Interviewer: The starting design is a nanobody against a plant protein with a leucine-rich repeat N-terminal domain.

The target's sequence is MFQFDISKVKVSKTVNLLDLNHNGITGSIPVQWTQLSLQSFNASYNRLCGPIPKGGDLQRFDAYAYLHNKCLCGAPLQRCK

The nanobody, numbered sequentially along its chain, is QVQLVESGGGLVQAGGSLRLSCAASERLSNNYTVGWFRQAPGKEREFVAAIQLIFDVTDYADSVKGRFTISRDNNKNTISLQMNSLKPEDTAVYYCAAVERFTLDYTPERFGHWGQGTQVTVSS

Structure prediction before any mutation:
């Protein structure tokens, strides 16, 4: 499986579905993704860390979208320290 | 149902170039991952190159990195593989494959749509 750090990844503004589960993805979710109008999101079963960005749609998804990662924090998960 | 058809294979001398094309029967959404695989006689099908359409990000097998380039033609439902500096060990049947999800797992079993293949033969 190829390694992929998502921290600097740009996405077309027209994207409304991101299903990234089970890919071993590393890094942190880019703040720029708060600008997307997401209808569906799943980042579970990766190796992501860092705060789930505030704004946009990211914090409104169910915690299941973020489960089984390395060190994600922020709504819908536990607060970041 | 998506159908894939490869073209552009043939016989070429070592050091030469070929451009393979994979035509999809309908426009592929951004949710697709498209890959090129190859199989030489007596060997397992192996990964060559992939593009995740959602991020327009490409991956390559180490054996082809720097020599092959995968790209998308948005207006023609075509994924191309430009193959430069070809070597005899690149001789194989090349397959285009696609799956409607983002994946970094390029094992053939992950791909649901396959073309019939195109032969590439590189002579010394």
């Amino acid at each position: 499986m190829f390694q992929f750090d998502i921290s600097k990844v740009k996405v077309s503004k027209t994207v409304n579905l991101l299903d990234l589960n089970h890919n071993g993805i590393t890094g942190s979710i880019p703040v720029q993704w708060t600008q997307l109008s997401l209808q569906s999101f799943n980042a579970s079963y990766n190796r992501l860390c860092g705060p789930i960005p505030k704004g946009g749609d990211l914090q409104r998804f169910d915690a299941y979208a973020y489960l089984h990662n390395k060190c994600l924090c922020g709504a819908p998960l536990q607060r970041c320290k | 149902q998506v159908q894939l058809v490869e073209s552009g294979g043939g016989l070429v001398q070592a050091g030469g170039s070929l451009r393979l094309s994979c035509a999809a029967s309908e426009r592929l959404s951004n949710n697709y991952t498209v890959g090129w695989f190859r199989q030489a006689p007596g060997k397992e099908r192996e990964f060559v190159a992939a593009i995740q359409l959602i991020f327009d990000v490409t991956d390559y097998a180490d054996s082809v990195k720097g020599r092959f380039t995968i790209s998308r033609d948005n207006n023609k439902n075509t994924i191309s593989l430009q193959m430069n500096s070809l070597k005899p060990e690149d001789t194989a049947v090349y397959y285009c494959a696609a799956v409607e999800r983002f994946t970094l797992d390029y094992t053939p079993e992950r791909f649901g749509h396959w073309g019939q293949g195109t032969q590439v033969t590189v002579s010394s």

How does it sit?

Designer: All structures and binding effects here are computed, not measured. In CDR2, Phe55 lies against the target's Phe4, Val9, Val11, Leu18, Leu20 and Trp33. CDR3 reaches the target's Phe2, Phe4 and Asn23, and framework Phe47 also meets Phe2.

Interviewer: Take the binder swaps N31L, R101K, T103D and G112A. Asn31 and Thr103 graze target Leu17 and Asn23 respectively, Arg101 hydrogen-bonds to target Asn21's backbone, and Gly112 has no steady contact. What would you expect?

Designer: Probably stronger binding, so this becomes the parent, the design to beat. Leu31 packs against target Leu17, binder Leu104 gains packing on Asn23, and position 101 loses its bond. The hydrophobic contact may help, but no swap is isolated.

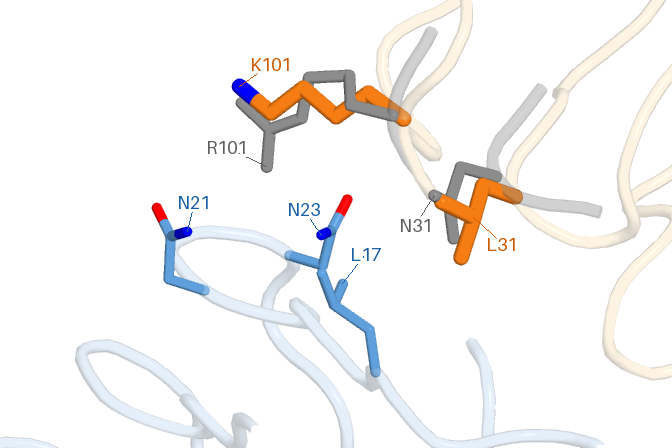
R101K and N31L near target Leu17, Asn21 and Asn23, with old side chains gray, new ones orange and target residues blue. Dashes in these pictures mark polar contacts in a single prediction; the text goes by what most predictions agree on, which may be fewer bonds.

Interviewer: Consider L31G, F102L, D103N and D105S. Leu31 meets target Leu17, while Asp103 and Asp105 brush Asn23 and Met1. Phe102 packs against target Phe4, Leu20, Asn23 and Ile25, its backbone bonding to Asn23. Stronger or weaker?

Designer: Much weaker, the prediction says, with no reliable pose. Leucine may not fill the space Phe102's ring occupies.

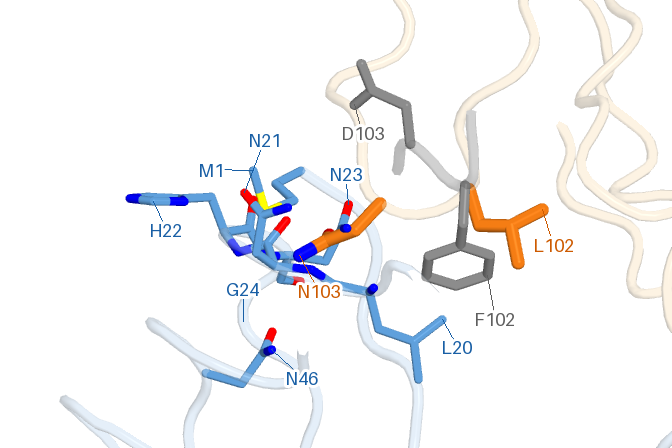
F102L and D103N overlaid on the parent's pose, near target Leu20 and Asn23.

Interviewer: Do N30F and D59F make it stick better? Asn30 has no steady partner, and Asp59 lies against target Phe2.

Designer: Yes, predicted binding improves, and this is the new parent. Phe59 meets both target Phe2 and Phe4, while Phe30 only grazes Thr14. A ring plausibly suits those aromatic neighbours better than a charge.

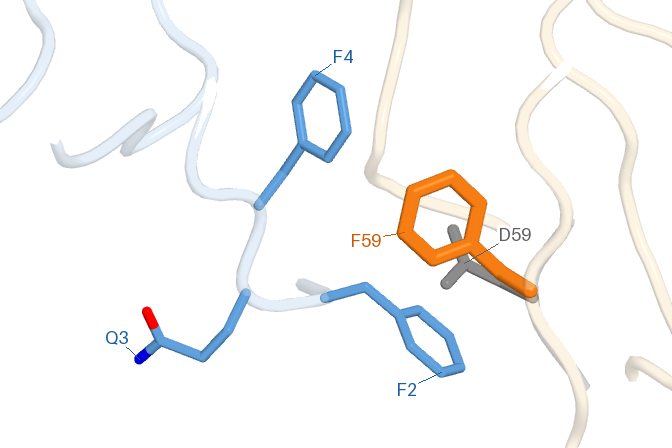
D59F beside target Phe2 and Phe4.

Interviewer: Are F30G, F55M, F102Y and D103W worth pursuing? Phe55 and Phe102 cover the target's hydrophobic patch, while Phe30 and Asp103 skim its Thr14 and Asn23.

Designer: No, modelled binding is far worse, and the pose is uncertain. Altering both central rings probably disrupts their fit.

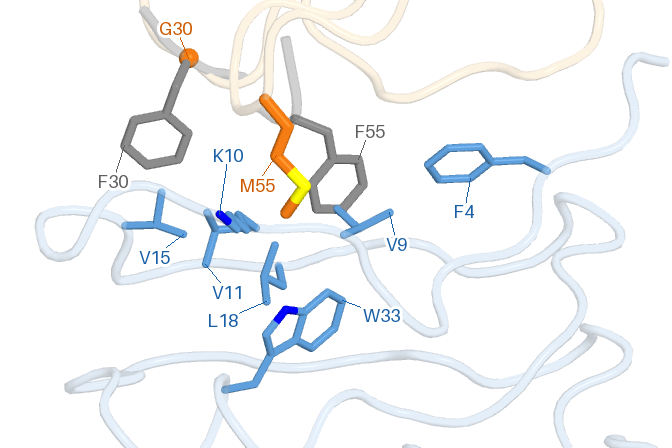
F55M and F30G overlaid on the parent's pose, near target Phe4, Val15 and Trp33.

Interviewer: Should F102Y and Y106F go into affinity maturation? Phe102 sits by target Leu20 and Ile25, and Tyr106 rests on target Phe2.

Designer: No, they seem to undermine predicted binding badly, leaving no dependable pose. One adds a hydroxyl and the other removes one. The added group may fit poorly among nonpolar side chains.

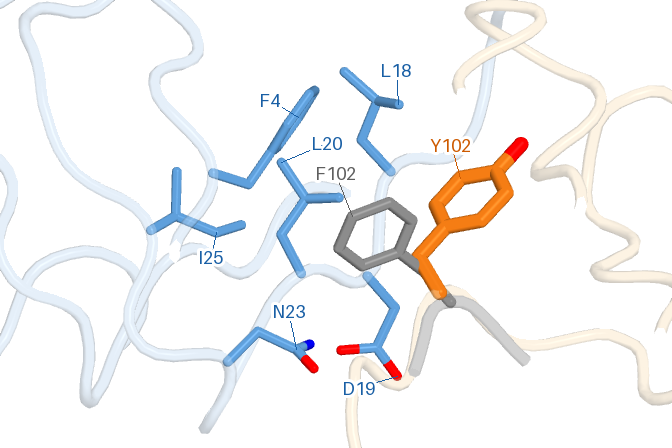
F102Y among target Phe4, Leu20 and Ile25.

Interviewer: What about L31K, F59H, F102N and L104I? Leu31 now just brushes target Leu17, and both rings touch target Phe4. Leu104 packs against target Phe4 and Asn23, its backbone bonding to Phe2 and Asn23.

Designer: They probably weaken binding greatly, and no convincing pose emerges. Polar replacements for the rings would give up hydrophobic packing.

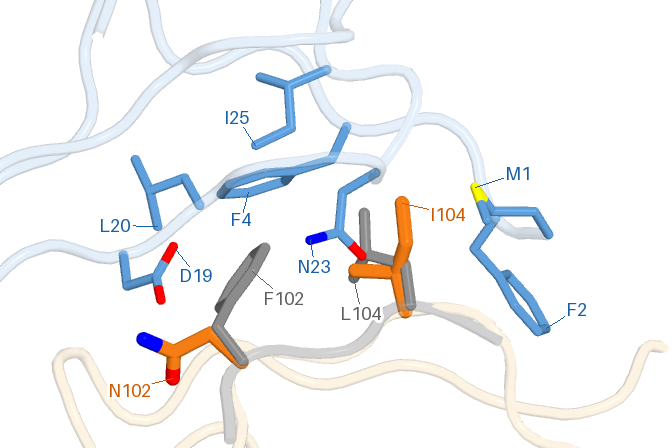
F102N and L104I overlaid on the parent's pose, near target Phe2, Phe4 and Asn23.

Interviewer: L31R and L104V change the leucines by target Leu17 and Phe4. Is that a stronger binder or a weaker one?

Designer: A far weaker one in the prediction, with no settled pose. Shorter valine may not reach Phe4, though arginine could also contribute.

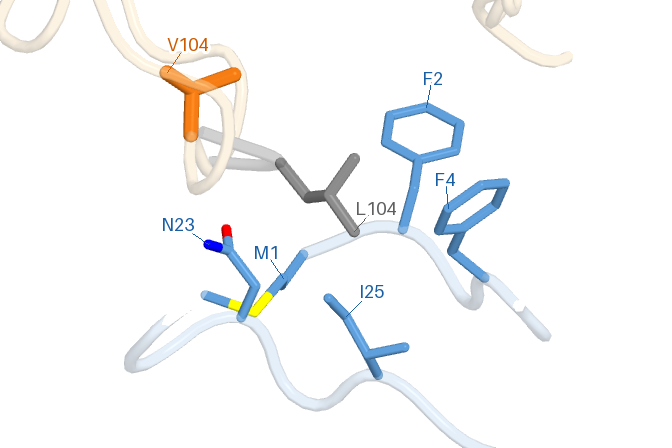
L104V overlaid on the parent's pose, near target Phe4 and Asn23.

Interviewer: Do L31M and L104S, at those same contacts, improve its grip?

Designer: No, computed binding is much worse. Met31 packs against target Leu17 and Asp19. Ser104 keeps the backbone bonds and adds hydrogen bonds to Asn23, but loses the packing there and on Phe4. Binder Phe55 also loses target Leu18, while Phe30 gains Ser12. Extra hydrogen bonds apparently cannot replace the hydrophobic fit.

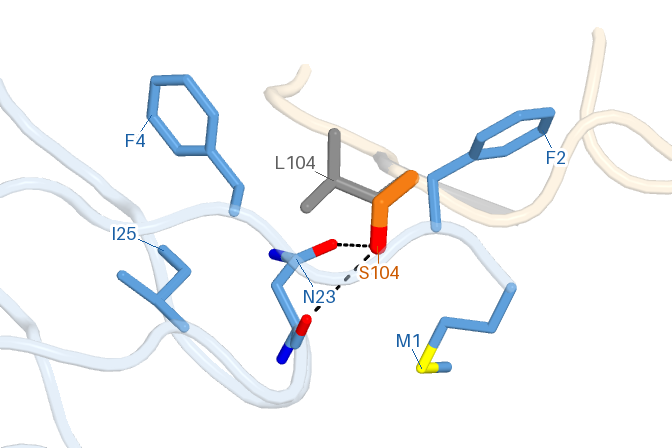
L104S near target Phe2, Phe4 and Asn23.

Interviewer: Are F59G and Y106H worth taking further? Both old rings lie on target Phe2, and Phe59 also meets Phe4.

Designer: No, the design is expected to bind far worse. His106 still packs on Phe2, but Gly59 hardly touches it and misses Phe4. Losing that ring is a likely cause.

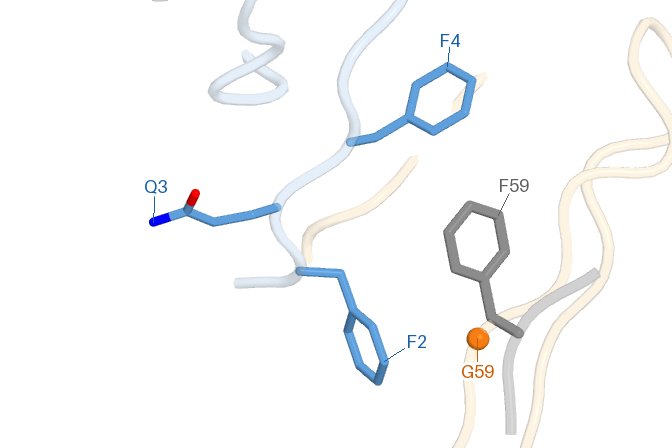
F59G beside target Phe2 and Phe4.

Interviewer: Would you advance F30L, I54L, V57G and Y106D? Phe30 grazes target Thr14, Ile54 packs against Val15 and Leu18, Val57 against Phe4, and Tyr106 against Phe2.

Designer: No, predicted binding falls sharply, and the pose is unresolved. Glycine and aspartate would strip cover from the target's rings, which may explain it.

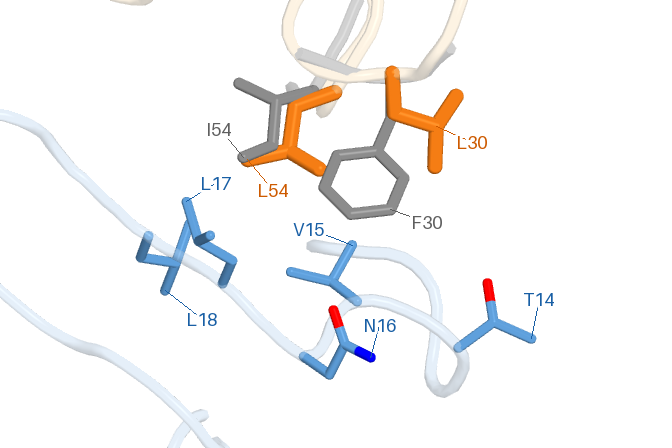
I54L and F30L overlaid on the parent's pose, near target Thr14, Val15 and Leu18.

Interviewer: What might F30S and R110N do to binding? Phe30 skims target Thr14, and Arg110 has no steady contact.

Designer: Probably nothing, so the parent stays. Ser30 brushes target Val15, and Asn110 finds no steady partner. Phe30 looks dispensable, suggesting that D59F drove the earlier gain.

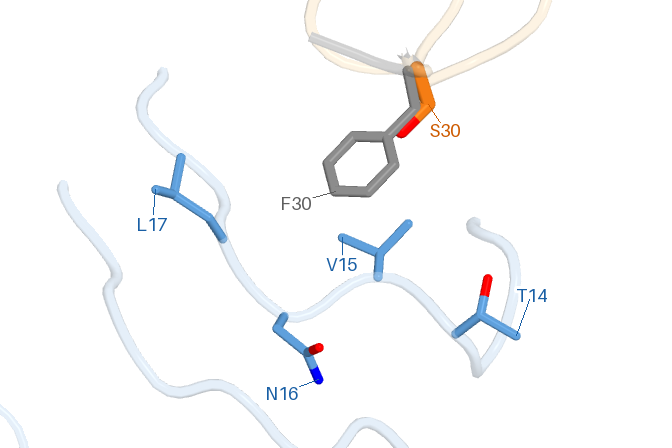
F30S near target Thr14 and Val15.

Interviewer: Now combine F30S, I54L, D103Y and Y106S. The old residues meet target Thr14, Val15 with Leu18, Asn23 and Phe2, respectively. Stronger or weaker?

Designer: Far weaker, as modelled. Leu54 and Ser106 keep their partners, yet binder Phe59 and Phe102 lose target Phe4, and Leu104 loses its packing on Asn23. The interface seems to loosen beyond the swapped positions.

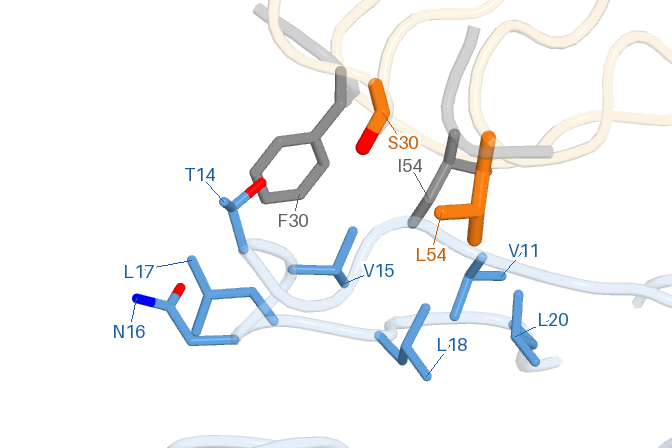
I54L and F30S near target Val15 and Leu18.

Interviewer: Does it hold better with F30Y, F59T, F102G and L104I? Phe30 brushes target Thr14, and the others all touch target Phe4.

Designer: No, predicted binding is much worse, without a trustworthy pose. Removing two rings probably leaves Phe4 poorly covered.

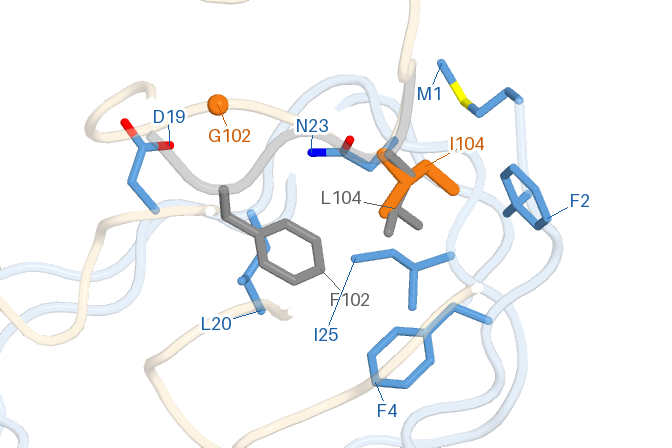
F102G and L104I overlaid on the parent's pose, near target Phe4, Leu20 and Ile25.

Interviewer: Is F102Y with Y106R worth pursuing? Phe102 lies by target Leu20 and Ile25, and Tyr106 on Phe2.

Designer: No, it should bind far worse by the prediction, with no clear pose. Tyr102 has now fared badly with different companions, which casts suspicion on its hydroxyl without isolating it.

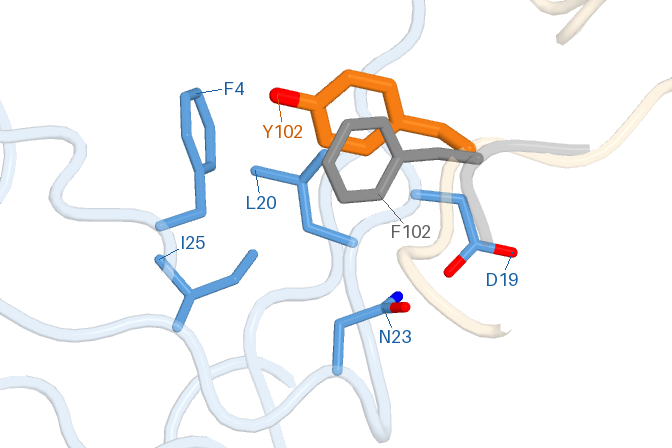
F102Y overlaid on the parent's pose, near target Phe4, Leu20 and Ile25.

Interviewer: Do F30L, L31G, F102L and L104T belong in maturation? The first two positions graze target Thr14 and Leu17, and the others pack against Phe4 and Asn23.

Designer: No, computed binding suffers heavily, and the placement is unreliable. Shrinking both CDR3 side chains probably leaves gaps.

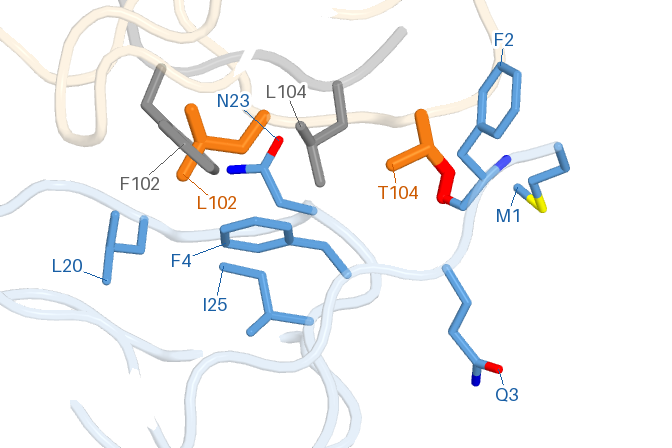
L104T and F102L near target Phe4, Asn23 and Ile25.

Interviewer: What do you expect from F30S, I54V, F59D and V99A? Phe30 skims target Thr14, Ile54 meets Val15 and Leu18, Phe59 meets Phe2 and Phe4, and Val99 has no steady partner.

Designer: Probably much weaker binding. Val54 loses Leu18, and Asp59 loses Phe4. Both losses thin the hydrophobic contact and could contribute.

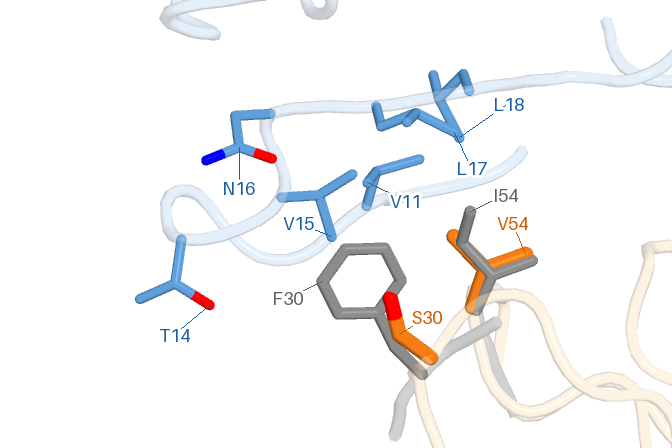
I54V and F30S near target Val15 and Leu18.

Interviewer: With I54D and D103Y, is it stronger or weaker? Ile54 rests on target Val15 and Leu18, and Asp103 brushes Asn23.

Designer: It is predicted to be far weaker. Asp54 only grazes target Lys10, Val11 and Leu18, while Tyr103 still brushes Asn23. A charge probably suits this nonpolar spot poorly.

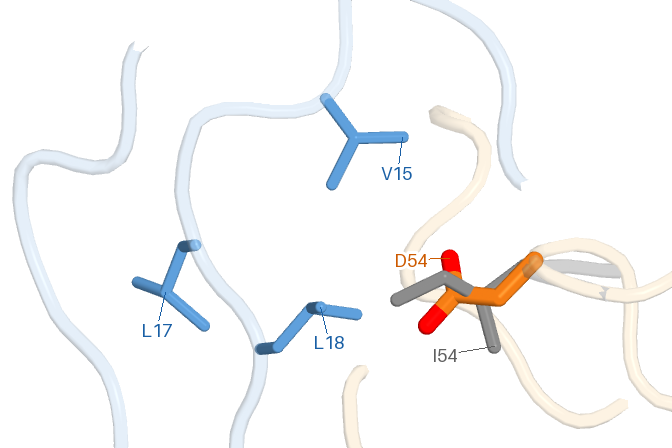
I54D near target Val15 and Leu18.

Interviewer: Do I54K and F59I make it stick better? Ile54 covers target Val15 and Leu18, and Phe59 covers Phe2 and Phe4.

Designer: No, modelled binding is far worse, with no credible pose. The opposite charge may be just as unwelcome at 54, though the lost ring could also matter.

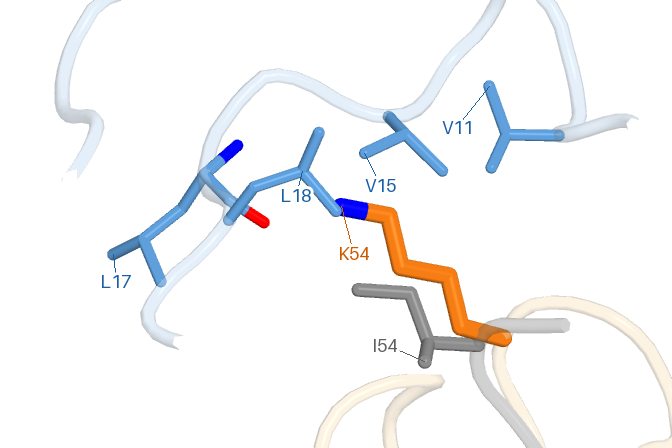
I54K overlaid on the parent's pose, near target Val15 and Leu18.

Interviewer: Which design comes out best?

Designer: The one carrying N30F, N31L, D59F, R101K, T103D and G112A. It has a confidently modelled interface and is predicted to bind far better than the start.

Its sequence is QVQLVESGGGLVQAGGSLRLSCAASERLSFLYTVGWFRQAPGKEREFVAAIQLIFDVTFYADSVKGRFTISRDNNKNTISLQMNSLKPEDTAVYYCAAVEKFDLDYTPERFAHWGQGTQVTVSS

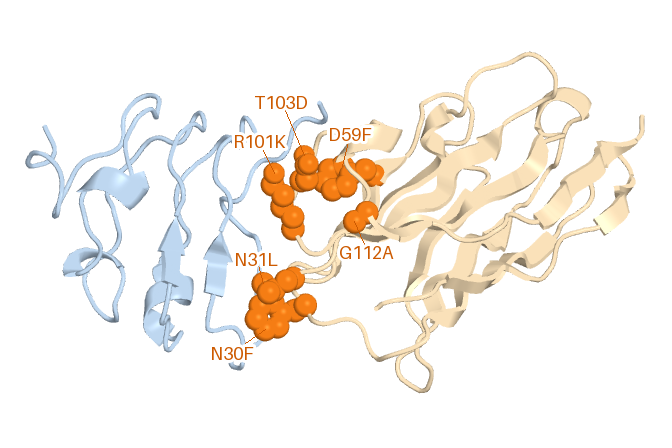
The final complex, with the target pale blue, the binder pale orange and changed side chains as orange spheres.

Interviewer: So what does this target want?

Designer: The predictions favor close hydrophobic packing. That means binder Phe55 against the patch around target Leu18, Leu20 and Trp33, and Phe102 against target Phe4, Leu20 and Ile25. It also means a ring at 59 spanning target Phe2 and Phe4, supported by binder Phe47, Val57 and Tyr106. They favor Ile54 on target Val15 and Leu18, and Leu104 on Phe4, with CDR3's backbone bonding to Phe2 and Asn23.

Binder positions 30 and 110 look tolerant. The predictions argue against charge at 54, smaller or more polar side chains at 59, 102 and 104, and even tyrosine at 102. Since the swaps came in groups, each individual preference remains an inference.